A nanobody against Drosophila Obp56b, mutation by mutation

The target was the Drosophila odorant-binding protein Obp56b: MKVQVFLLLLVLGVSMAQTPAELAAYKEKQQACVKELKISDAEAAQLTTDKEVPSPTAAGKCYYNCLYKQLGLVGADDKPNNQAIMKYTQARFSKAPMDKIKAELAACAVGNAKFENKCEFMHGFEQCMSKALKA

The starting binder was a 119-residue nanobody (VHH): EVQLVESGGGLVQAGGSLRLSCAASGFTVSSNIMGWYRQAPGKQRVVVASIFIGGRLKYANSVKGRFTISRDNAKNTVYLQMNSLKPEDTAVYYCARFNLEIDLFGPSWGQGTQVTVSS

In silico complex, binder last:
């Protein structure tokens, strides 16, 4: 049990999940989106590990819109839960200072507001955030 | 309620200038991220200028040096000064407001003002 918990946390490189149940729940939500959107195994492998997808399919562009809903970051009315989004973003980019996270979150939202389509918006937003905060 | 009313659009010859205004109500422009977007016929709406809460400005490369975004907090109004206008600047210009605490993914939009630049 303890060894498996440590190995799972280290392999994922994500500090959001503190228990095997939390980690399994996160992975279930990722896979639910992959299945619902019929994303190919190759594209899903890149998306679920936060890798850049050079030529995303229309289905792949919807992945983060689906995932945010599955994680409760966006409600059924498509309104964002800002505290939840901030906490999620902090967990994904834990090495970045909070002020930089806030600044890039704002810049990425503004730059992608051109998309009325939520899948296009969320895809561009997440790509912007990853480029700004992982690099 | 939140309202954004753009004005100042019109027909202008290439090389001319216009100043667009965005009168805001229902929120304070200084406490929000404000942006100017434009949509040319048959094209997607794109950001041309933004002013962030801390006063940081951003411009699209196509308008740098020609357009200036500013705000007047006493009038609760955001401006876009457009100089050296080109026919490719012809578009409907929209003011947008972002409040990341309320609506991260959906800005409030004005109804737009037409800018037409003749050659």
């Amino acid at each position: 049990m303890k060894v498996q918990v440590f190995l799972l946390l280290l392999v994922l490189g994500v500090s959001m999940a503190q228990t095997p149940a939390e980690l399994a729940a996160y992975k279930e939500k990722q896979q639910a989106c992959v299945k619902e959107l019929k994303i190919s195994d190759a594209e899903a492998a890149q998306l679920t590990t936060d890798k850049e997808v050079p030529s995303p399919t229309a289905a792949g562009k919807c992945y983060y819109n689906c995932l945010y809903k599955q994680l409760g970051l966006v409600g059924a009315d498509d309104k964002p839960n800002n505290q939840a989004i901030m906490k999620y973003t902090q967990a994904r980019f834990s090495k970045a200072p909070m002020d930089k996270i806030k600044a890039e979150l704002a810049a990425c939202a503004v730059g992608n507001a051109k998309f009325e389509n939520k899948c296009e918006f969320m895809h561009g937003f997440e790509q912007c955030m990853s480029k700004a905060l992982k690099a | 309620e939140v309202q954004l009313v753009e004005s100042g659009g019109g027909l202008v010859q290439a090389g001319g200038s216009l100043r667009l205004s965005c009168a805001a109500s229902g929120f304070t422009v200084s406490s929000n991220i404000m942006g100017w977007y434009r949509q040319a016929p048959g094209k997607q709406r794109v950001v041309v200028a933004s002013i962030f809460i801390g006063g940081r400005l951003k411009y699209a490369n196509s308008v740098k040096g020609r357009f200036t975004i500013s705000r007047d907090n006493a009038k609760n109004t955001v401006y876009l000064q457009m100089n050296s206008l080109k026919p490719e600047d012809t578009a409907v210009y929209y003011c947008a407001r972002f409040n990341l605490e309320i609506d991260l993914f959906g800005p409030s939009w004005g109804q737009g003002t037409q800018v037409t630049v003749s050659s």

The site was mostly helical and largely nonpolar. From the binder's third complementarity-determining region (CDR3), Phe105 reached a cluster of target side chains including Phe121, Met122 and Phe125, while the backbone of Leu100 hydrogen-bonded to target Asn82. Binder Phe52, in CDR2, and Phe98, in CDR3, covered a helical face formed by target Ala106, Ala107, Val110 and Ala113. In the binder's framework, Tyr37 hydrogen-bonded to the backbone of target Val110, and Arg45 formed a salt bridge with target Glu116.

Residues are numbered sequentially along each chain, not by an antibody scheme. All structures and outcomes here were computed, and confirming them would take experiments. Each variant was built on the running best, initially the starting design, and compared with it.

1. The first variant changed binder Phe52 to Thr, Asp103 to Gly and Phe105 to Ile. Phe52 had covered target Ala106, Ala107 and Val110, Asp103 in CDR3 had grazed target Pro80, and Phe105 had occupied the nonpolar cluster. The variant came out far behind in the prediction. It had no reliable pose, so the loss of two aromatic surfaces was only a plausible cause.

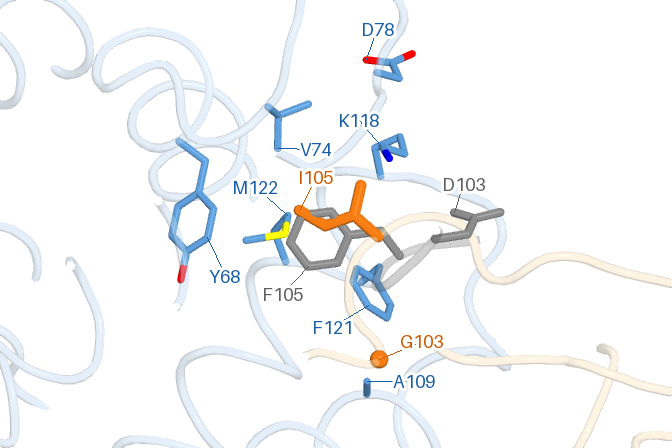
Binder Phe105 to Ile and Asp103 to Gly near target Tyr68, Phe121 and Met122, with old side chains gray, new ones orange and target residues blue. Each close-up shows one of several predicted models, with close polar atoms joined by dashes; the text follows the consensus of the predictions, so the two can differ.

2. Two CDR3 mutations came together, Ile102 to Gln and Phe105 to Val. Ile102 had only brushed target Asn82, whereas Phe105 had contacted target Tyr68, Pro80, Ile85, Phe121, Met122 and Phe125. The pair scored below the starting design, and its placement was uncertain. Valine may have been too short to span the cluster.

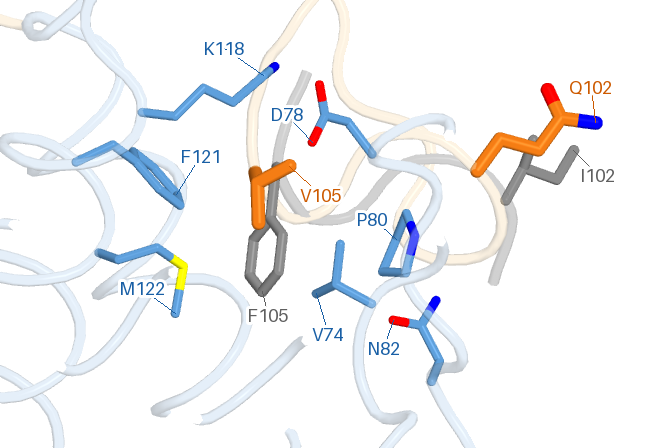
Binder Phe105 to Val and Ile102 to Gln, with target Pro80, Asn82 and Phe121.

3. This variant combined binder Phe52 to Ile with Leu100 to Ile and Leu104 to Tyr in CDR3. Phe52 had lain on the helical face, Leu100 against target Asn82 and Ala106, and Leu104 against target Ile85 and Leu105. It ranked far worse. No trustworthy contacts emerged, although a bulky, hydroxyl-bearing tyrosine might have fitted poorly where leucine had sat.

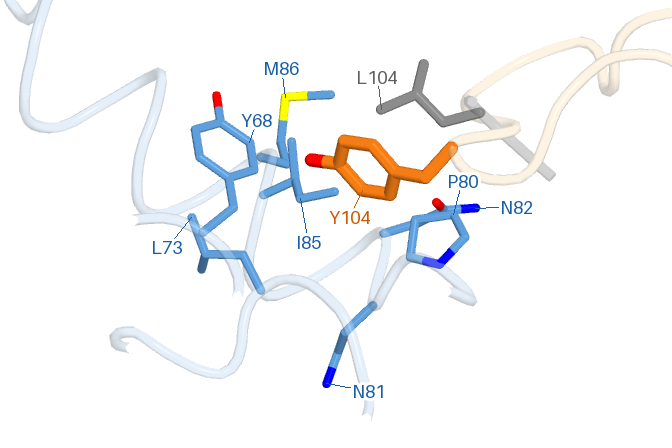
Binder Leu104 to Tyr, laid onto the earlier design's pose beside target Pro80, Asn82 and Ile85.

4. Next came binder Leu100 to Pro and Ile102 to Glu. Leu100 had rested on target Ala106 and bonded through its backbone to target Asn82, which Ile102 skimmed. The variant came out ahead in the prediction and became the running best. Pro100 kept the hydrogen bond but lost the packing, Glu102 stayed peripheral, and binder Leu104 gained target Ala109. Proline can still accept a hydrogen bond at its carbonyl and may have stiffened the loop, but neither mutation was tested alone.

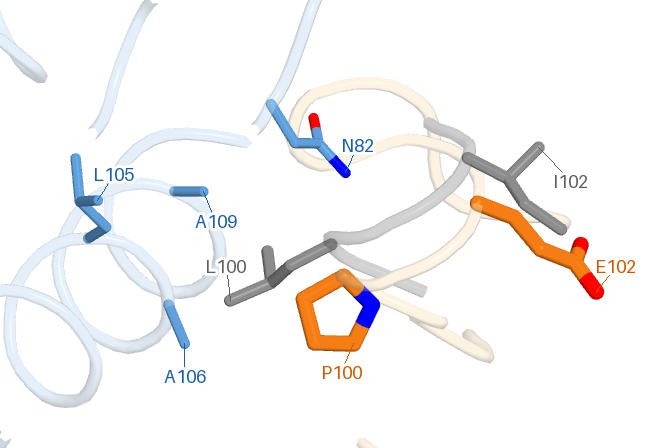
Binder Leu100 to Pro and Ile102 to Glu, with target Asn82, Leu105, Ala106 and Ala109.

5. Binder Phe52 to Ile and Phe98 to Trp altered both rings on the helical face. They had shared target Val110, with Phe98 also reaching target Ala113. The result was a much poorer predicted binder, without a dependable pose. Tryptophan may have been too large to lie against this helix.

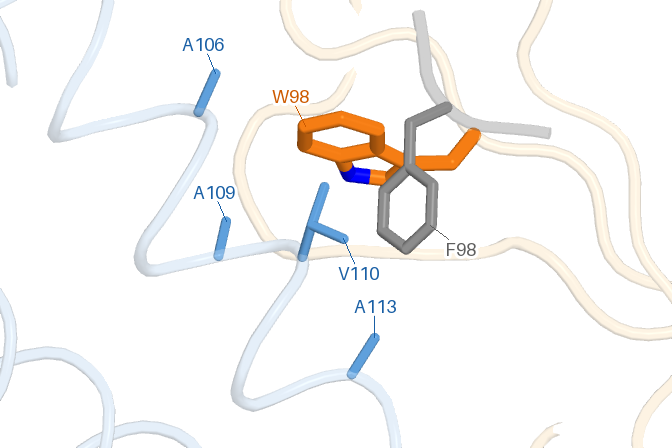
Binder Phe98 to Trp, facing target Ala106, Ala109, Val110 and Ala113.

6. Binder Ser50 to Arg, in CDR2, accompanied Asp103 to Met. Ser50 had just reached target Val110, and Asp103 had leaned on target Pro80. This variant scored far below the running best and could not be placed reliably. Both replacements were longer, so crowding was a possible cause, as was a charge beside nonpolar Val110.

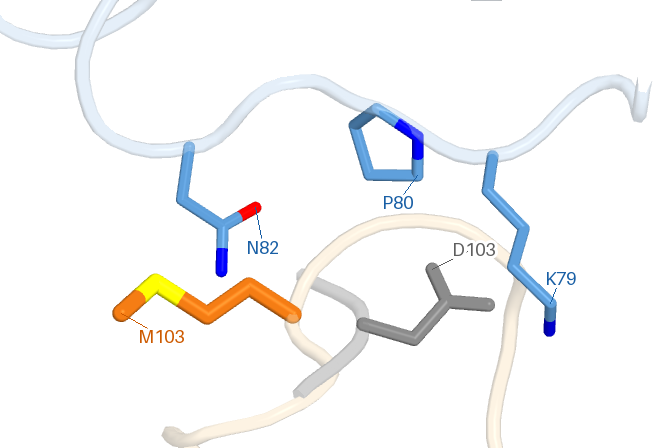
Binder Asp103 to Met, overlaid on the earlier pose with target Lys79, Pro80 and Asn82.

7. Here the binder mutations were Pro100 to Gln and Phe105 to Val. Pro100 had held the backbone bond to target Asn82, and Phe105 had nestled among target Pro80, Ile85, Phe121, Met122 and Phe125. The prediction put the variant far behind. Its pose was unresolved, but a looser loop may have compounded the loss of the ring.

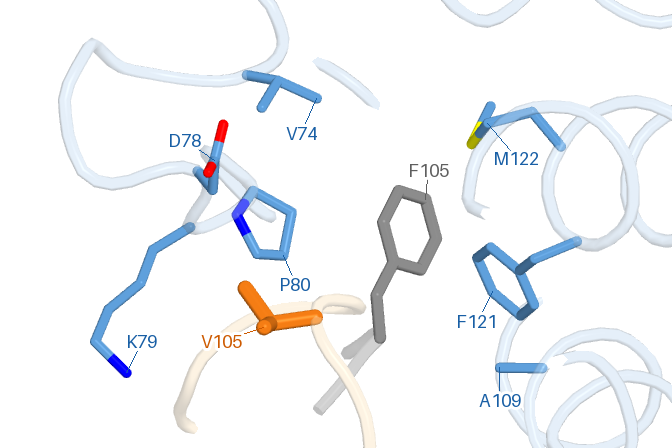
Binder Phe105 to Val, set on the earlier pose among target Pro80, Phe121 and Met122.

8. Binder Ser50 to Gly and Phe52 to Val changed two neighbors of target Val110, while Phe105 to Tyr added a hydroxyl to the ring in the cluster. Together they ranked far worse, leaving no credible pose. Burying a hydroxyl without a partner can be costly, though the trimmed CDR2 could equally have been responsible.

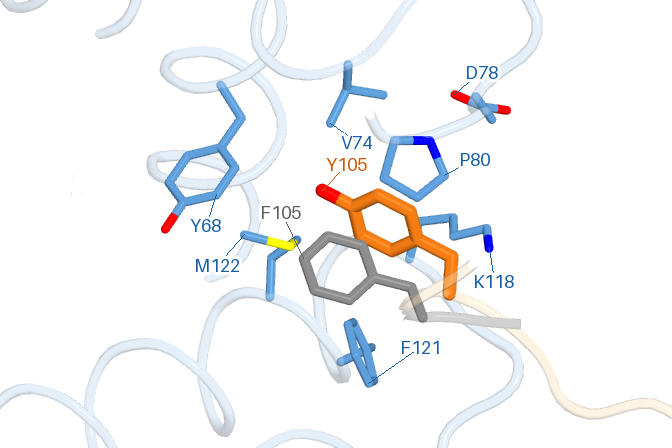
Binder Phe105 to Tyr, with target Tyr68, Pro80, Phe121 and Met122.

9. Within CDR3, Asp103 to Asn was paired with Pro107 to Val. Binder Asp103 had rested on target Pro80, and binder Pro107 had grazed target Ala113. The variant scored above the running best, and both mutations were carried forward. Asn103 kept its contact, while Val107 made no lasting one. Binder Pro100 gained target Ala106, but Phe52 lost target Val110 and Leu104 lost target Ala109. These exchanges did not clearly explain the gain; removing a charge or freeing the loop's base may have helped.

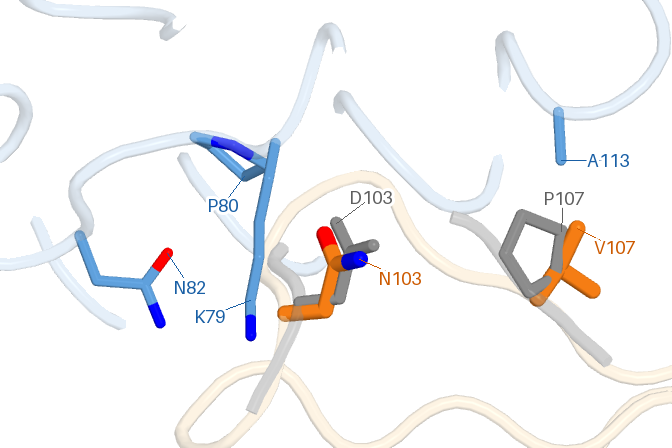
Binder Asp103 to Asn and Pro107 to Val, with target Pro80, Asn82 and Ala113.

10. Binder Phe52 to Val and Phe105 to Ile exchanged rings for branched side chains. Phe52 had been lying on target Ala107, and Phe105 in the cluster. The variant was a far poorer predicted binder. No clear pose emerged, but the result suggested that nonpolar character alone was insufficient at one or both positions.

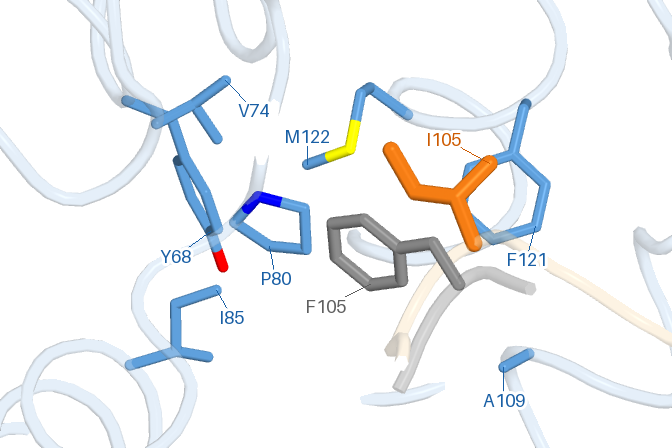
Binder Phe105 to Ile among target Pro80, Ile85, Phe121 and Met122.

11. This variant carried binder Lys58 to Met, in CDR2, and Phe105 to Lys. Lys58 had made glancing contact with target Ala107, while Phe105 had sat among nonpolar side chains. It ranked far worse, and its geometry was uncertain. The likeliest cost was putting a charged group into the cluster, away from water.

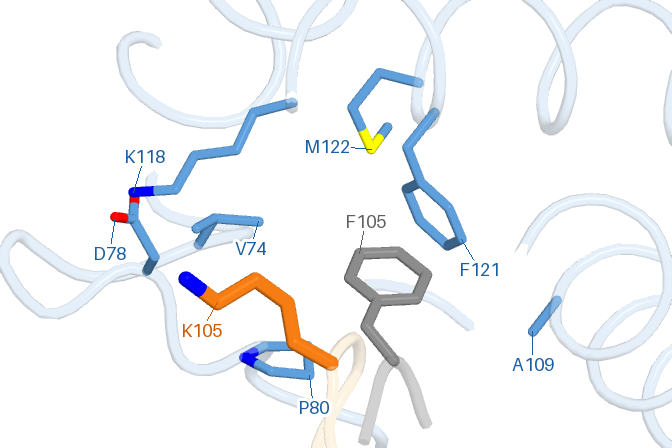
Binder Phe105 to Lys, superimposed on the earlier pose near target Pro80, Lys118 and Phe121.

12. Binder Phe98 to Val shortened a side chain that had covered target Val110 and Ala113, and Glu102 to Ile restored the original residue near target Asn82. The pair fell far behind in the prediction. Val98 scarcely reached Val110, and Ile102 had no persistent contact. Binder Ile33 and Leu104 took over target Ala106 from Pro100, Leu104 left target Ile85, and Phe105 gained target Ala109. Valine's short reach may have shifted the loop, though losing Glu102 could also have mattered.

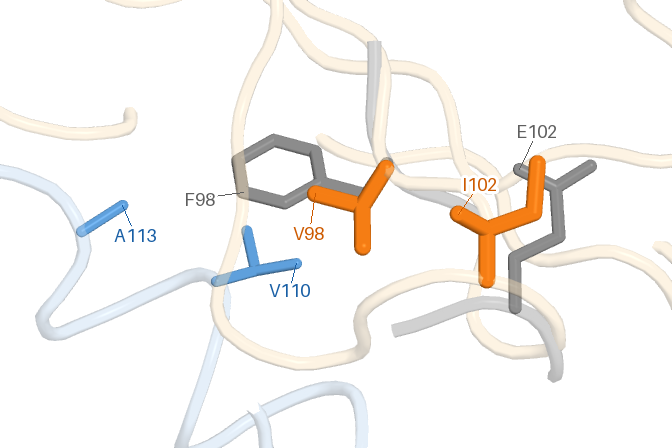
Binder Phe98 to Val and Glu102 to Ile, with target Val110 and Ala113.

13. Binder Phe52 to Asn and Phe98 to Leu removed the rings lying, respectively, on target Ala107 and on target Val110 and Ala113. The variant ranked about level with the running best, which was kept. Asn52 made no steady contact, but Leu98 held Val110. Binder Ile33 gained target Ala106, and Pro100 gained target Leu105 and Ala109; Leu104 lost target Leu105, and Phe105 lost target Ile85 and Phe125. Gains may have offset losses, and neither replaced ring appeared indispensable.

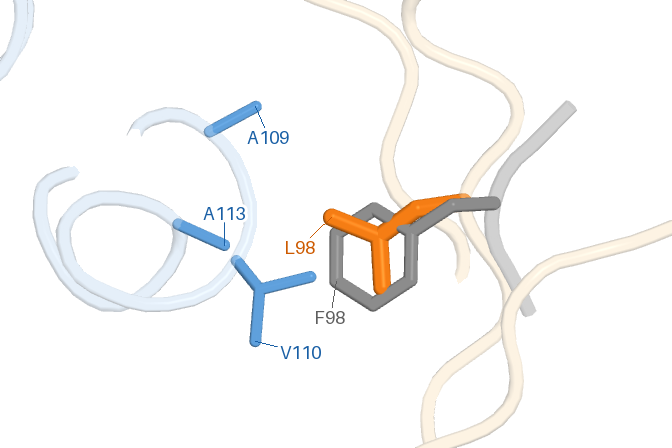
Binder Phe98 to Leu beside target Ala109, Val110 and Ala113.

14. Two CDR1 mutations, Asn32 to Ser and Ile33 to Val, joined Phe98 to Leu. Asn32 had made no stable contact, Ile33 had skimmed target Ala106 and Val110, and Phe98 had covered target Val110 and Ala113. This was a better predicted binder and became the running best. The CDR1 contacts were unchanged, and Leu98 kept only Val110, which binder Val47 and Phe52 now also met. Binder Arg56 gained a hydrogen bond to the backbone of target Ala103, while Leu104 and Phe105 shed the same contacts as in variant 13. The smaller side chains may have let CDR2 settle closer to the helix.

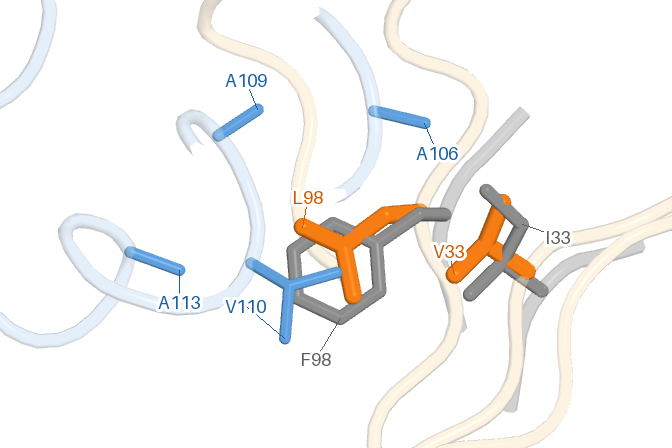
Binder Phe98 to Leu and Ile33 to Val, facing target Ala106, Val110 and Ala113.

15. The CDR3 mutations here were Glu101 to Asn, Glu102 to His and Leu104 to Ile. Glu101 had lain against target Lys102, and Leu104 against target Pro80, Ile85, Phe121 and Phe125. Both had made backbone bonds to target Asn82, which Glu102 brushed. The variant scored far below the running best. Asn101 kept its bond but lost Lys102, and Ile104 gained target Leu105 but lost Ile85 and its own bond. Branching nearer the backbone may have distorted the loop, and removing the glutamates may have reduced attraction to Lys102.

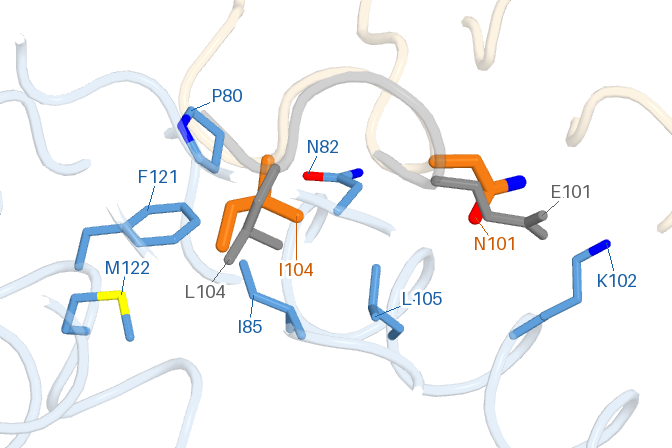
Binder Leu104 to Ile and Glu101 to Asn, with target Asn82, Ile85 and Lys102.

16. Binder Val33 to Ile and Leu98 to Phe restored two original residues while retaining Ser32. Val33 had lightly touched target Ala106 and Val110, and Leu98 had pressed on Val110. The variant ranked worse. Phe98 recovered target Ala113, and Leu104 and Phe105 regained their earlier partners, but the contacts that binder Val47, Phe52 and Arg56 had gained in variant 14 disappeared. This suggested that Val33, Leu98 or both underlay that arrangement, and that Ser32 alone was not enough.

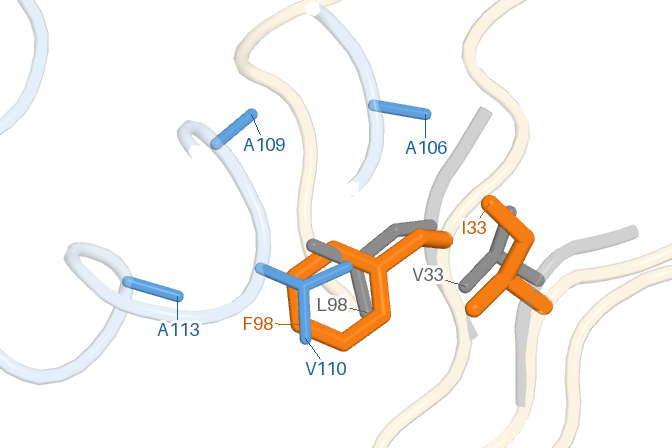
Binder Leu98 to Phe and Val33 to Ile, alongside target Ala106, Val110 and Ala113.

17. Binder Ser50 to Tyr was combined with Phe105 to Ile. Ser50 had grazed target Val110, while Phe105 had contacted target Val74, Pro80, Lys118, Phe121 and Met122. The variant came out far behind in the prediction, with no reliable placement. Tyrosine may have crowded the helix while isoleucine left the cluster underfilled.

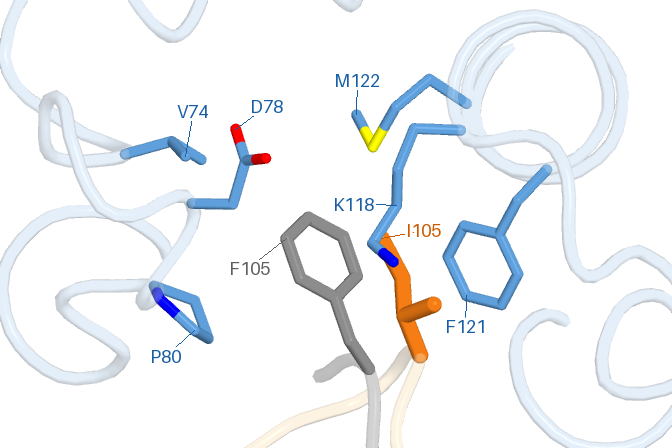
Binder Phe105 to Ile, laid onto the earlier pose with target Val74, Lys118 and Phe121.

The overall best was variant 14, which ranked far better than the start in the prediction: EVQLVESGGGLVQAGGSLRLSCAASGFTVSSSVMGWYRQAPGKQRVVVASIFIGGRLKYANSVKGRFTISRDNAKNTVYLQMNSLKPEDTAVYYCARLNPEENLFGVSWGQGTQVTVSS

It carried Asn32 to Ser, Ile33 to Val, Phe98 to Leu, Leu100 to Pro, Ile102 to Glu, Asp103 to Asn and Pro107 to Val.

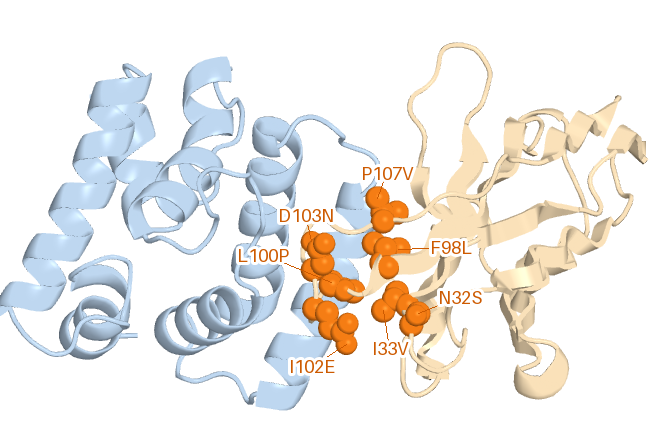
The whole final complex, with the target pale blue, the binder pale orange and side chains that differ from the start as orange spheres.

Against this target, the predictions favored a nonpolar CDR3 anchor, with binder Leu104 and Phe105 sharing the cluster around target Pro80, Ile85, Phe121, Met122 and Phe125. The backbones of binder Pro100, Glu101 and Leu104 hydrogen-bonded to target Asn82. The preferred loop had a rigid proline at 100, glutamates at 101 and 102, and a neutral asparagine at 103.

Along the helical face, the predictions favored moderate bulk: leucine at binder position 98 together with valine at 33, and a small serine at 50. Binder Val47, Phe52 and Leu98 then surrounded target Val110, while Tyr37 and Arg56 hydrogen-bonded to the target's backbone.

They disfavored every variant that replaced binder Phe105 or Leu104, as well as those with a large residue at 50 or with valine or tryptophan at 98. Phe52 was replaced without a net cost only by asparagine alongside Leu98. Because mutations always came in groups, these preferences were firmer for the combinations than for any single residue.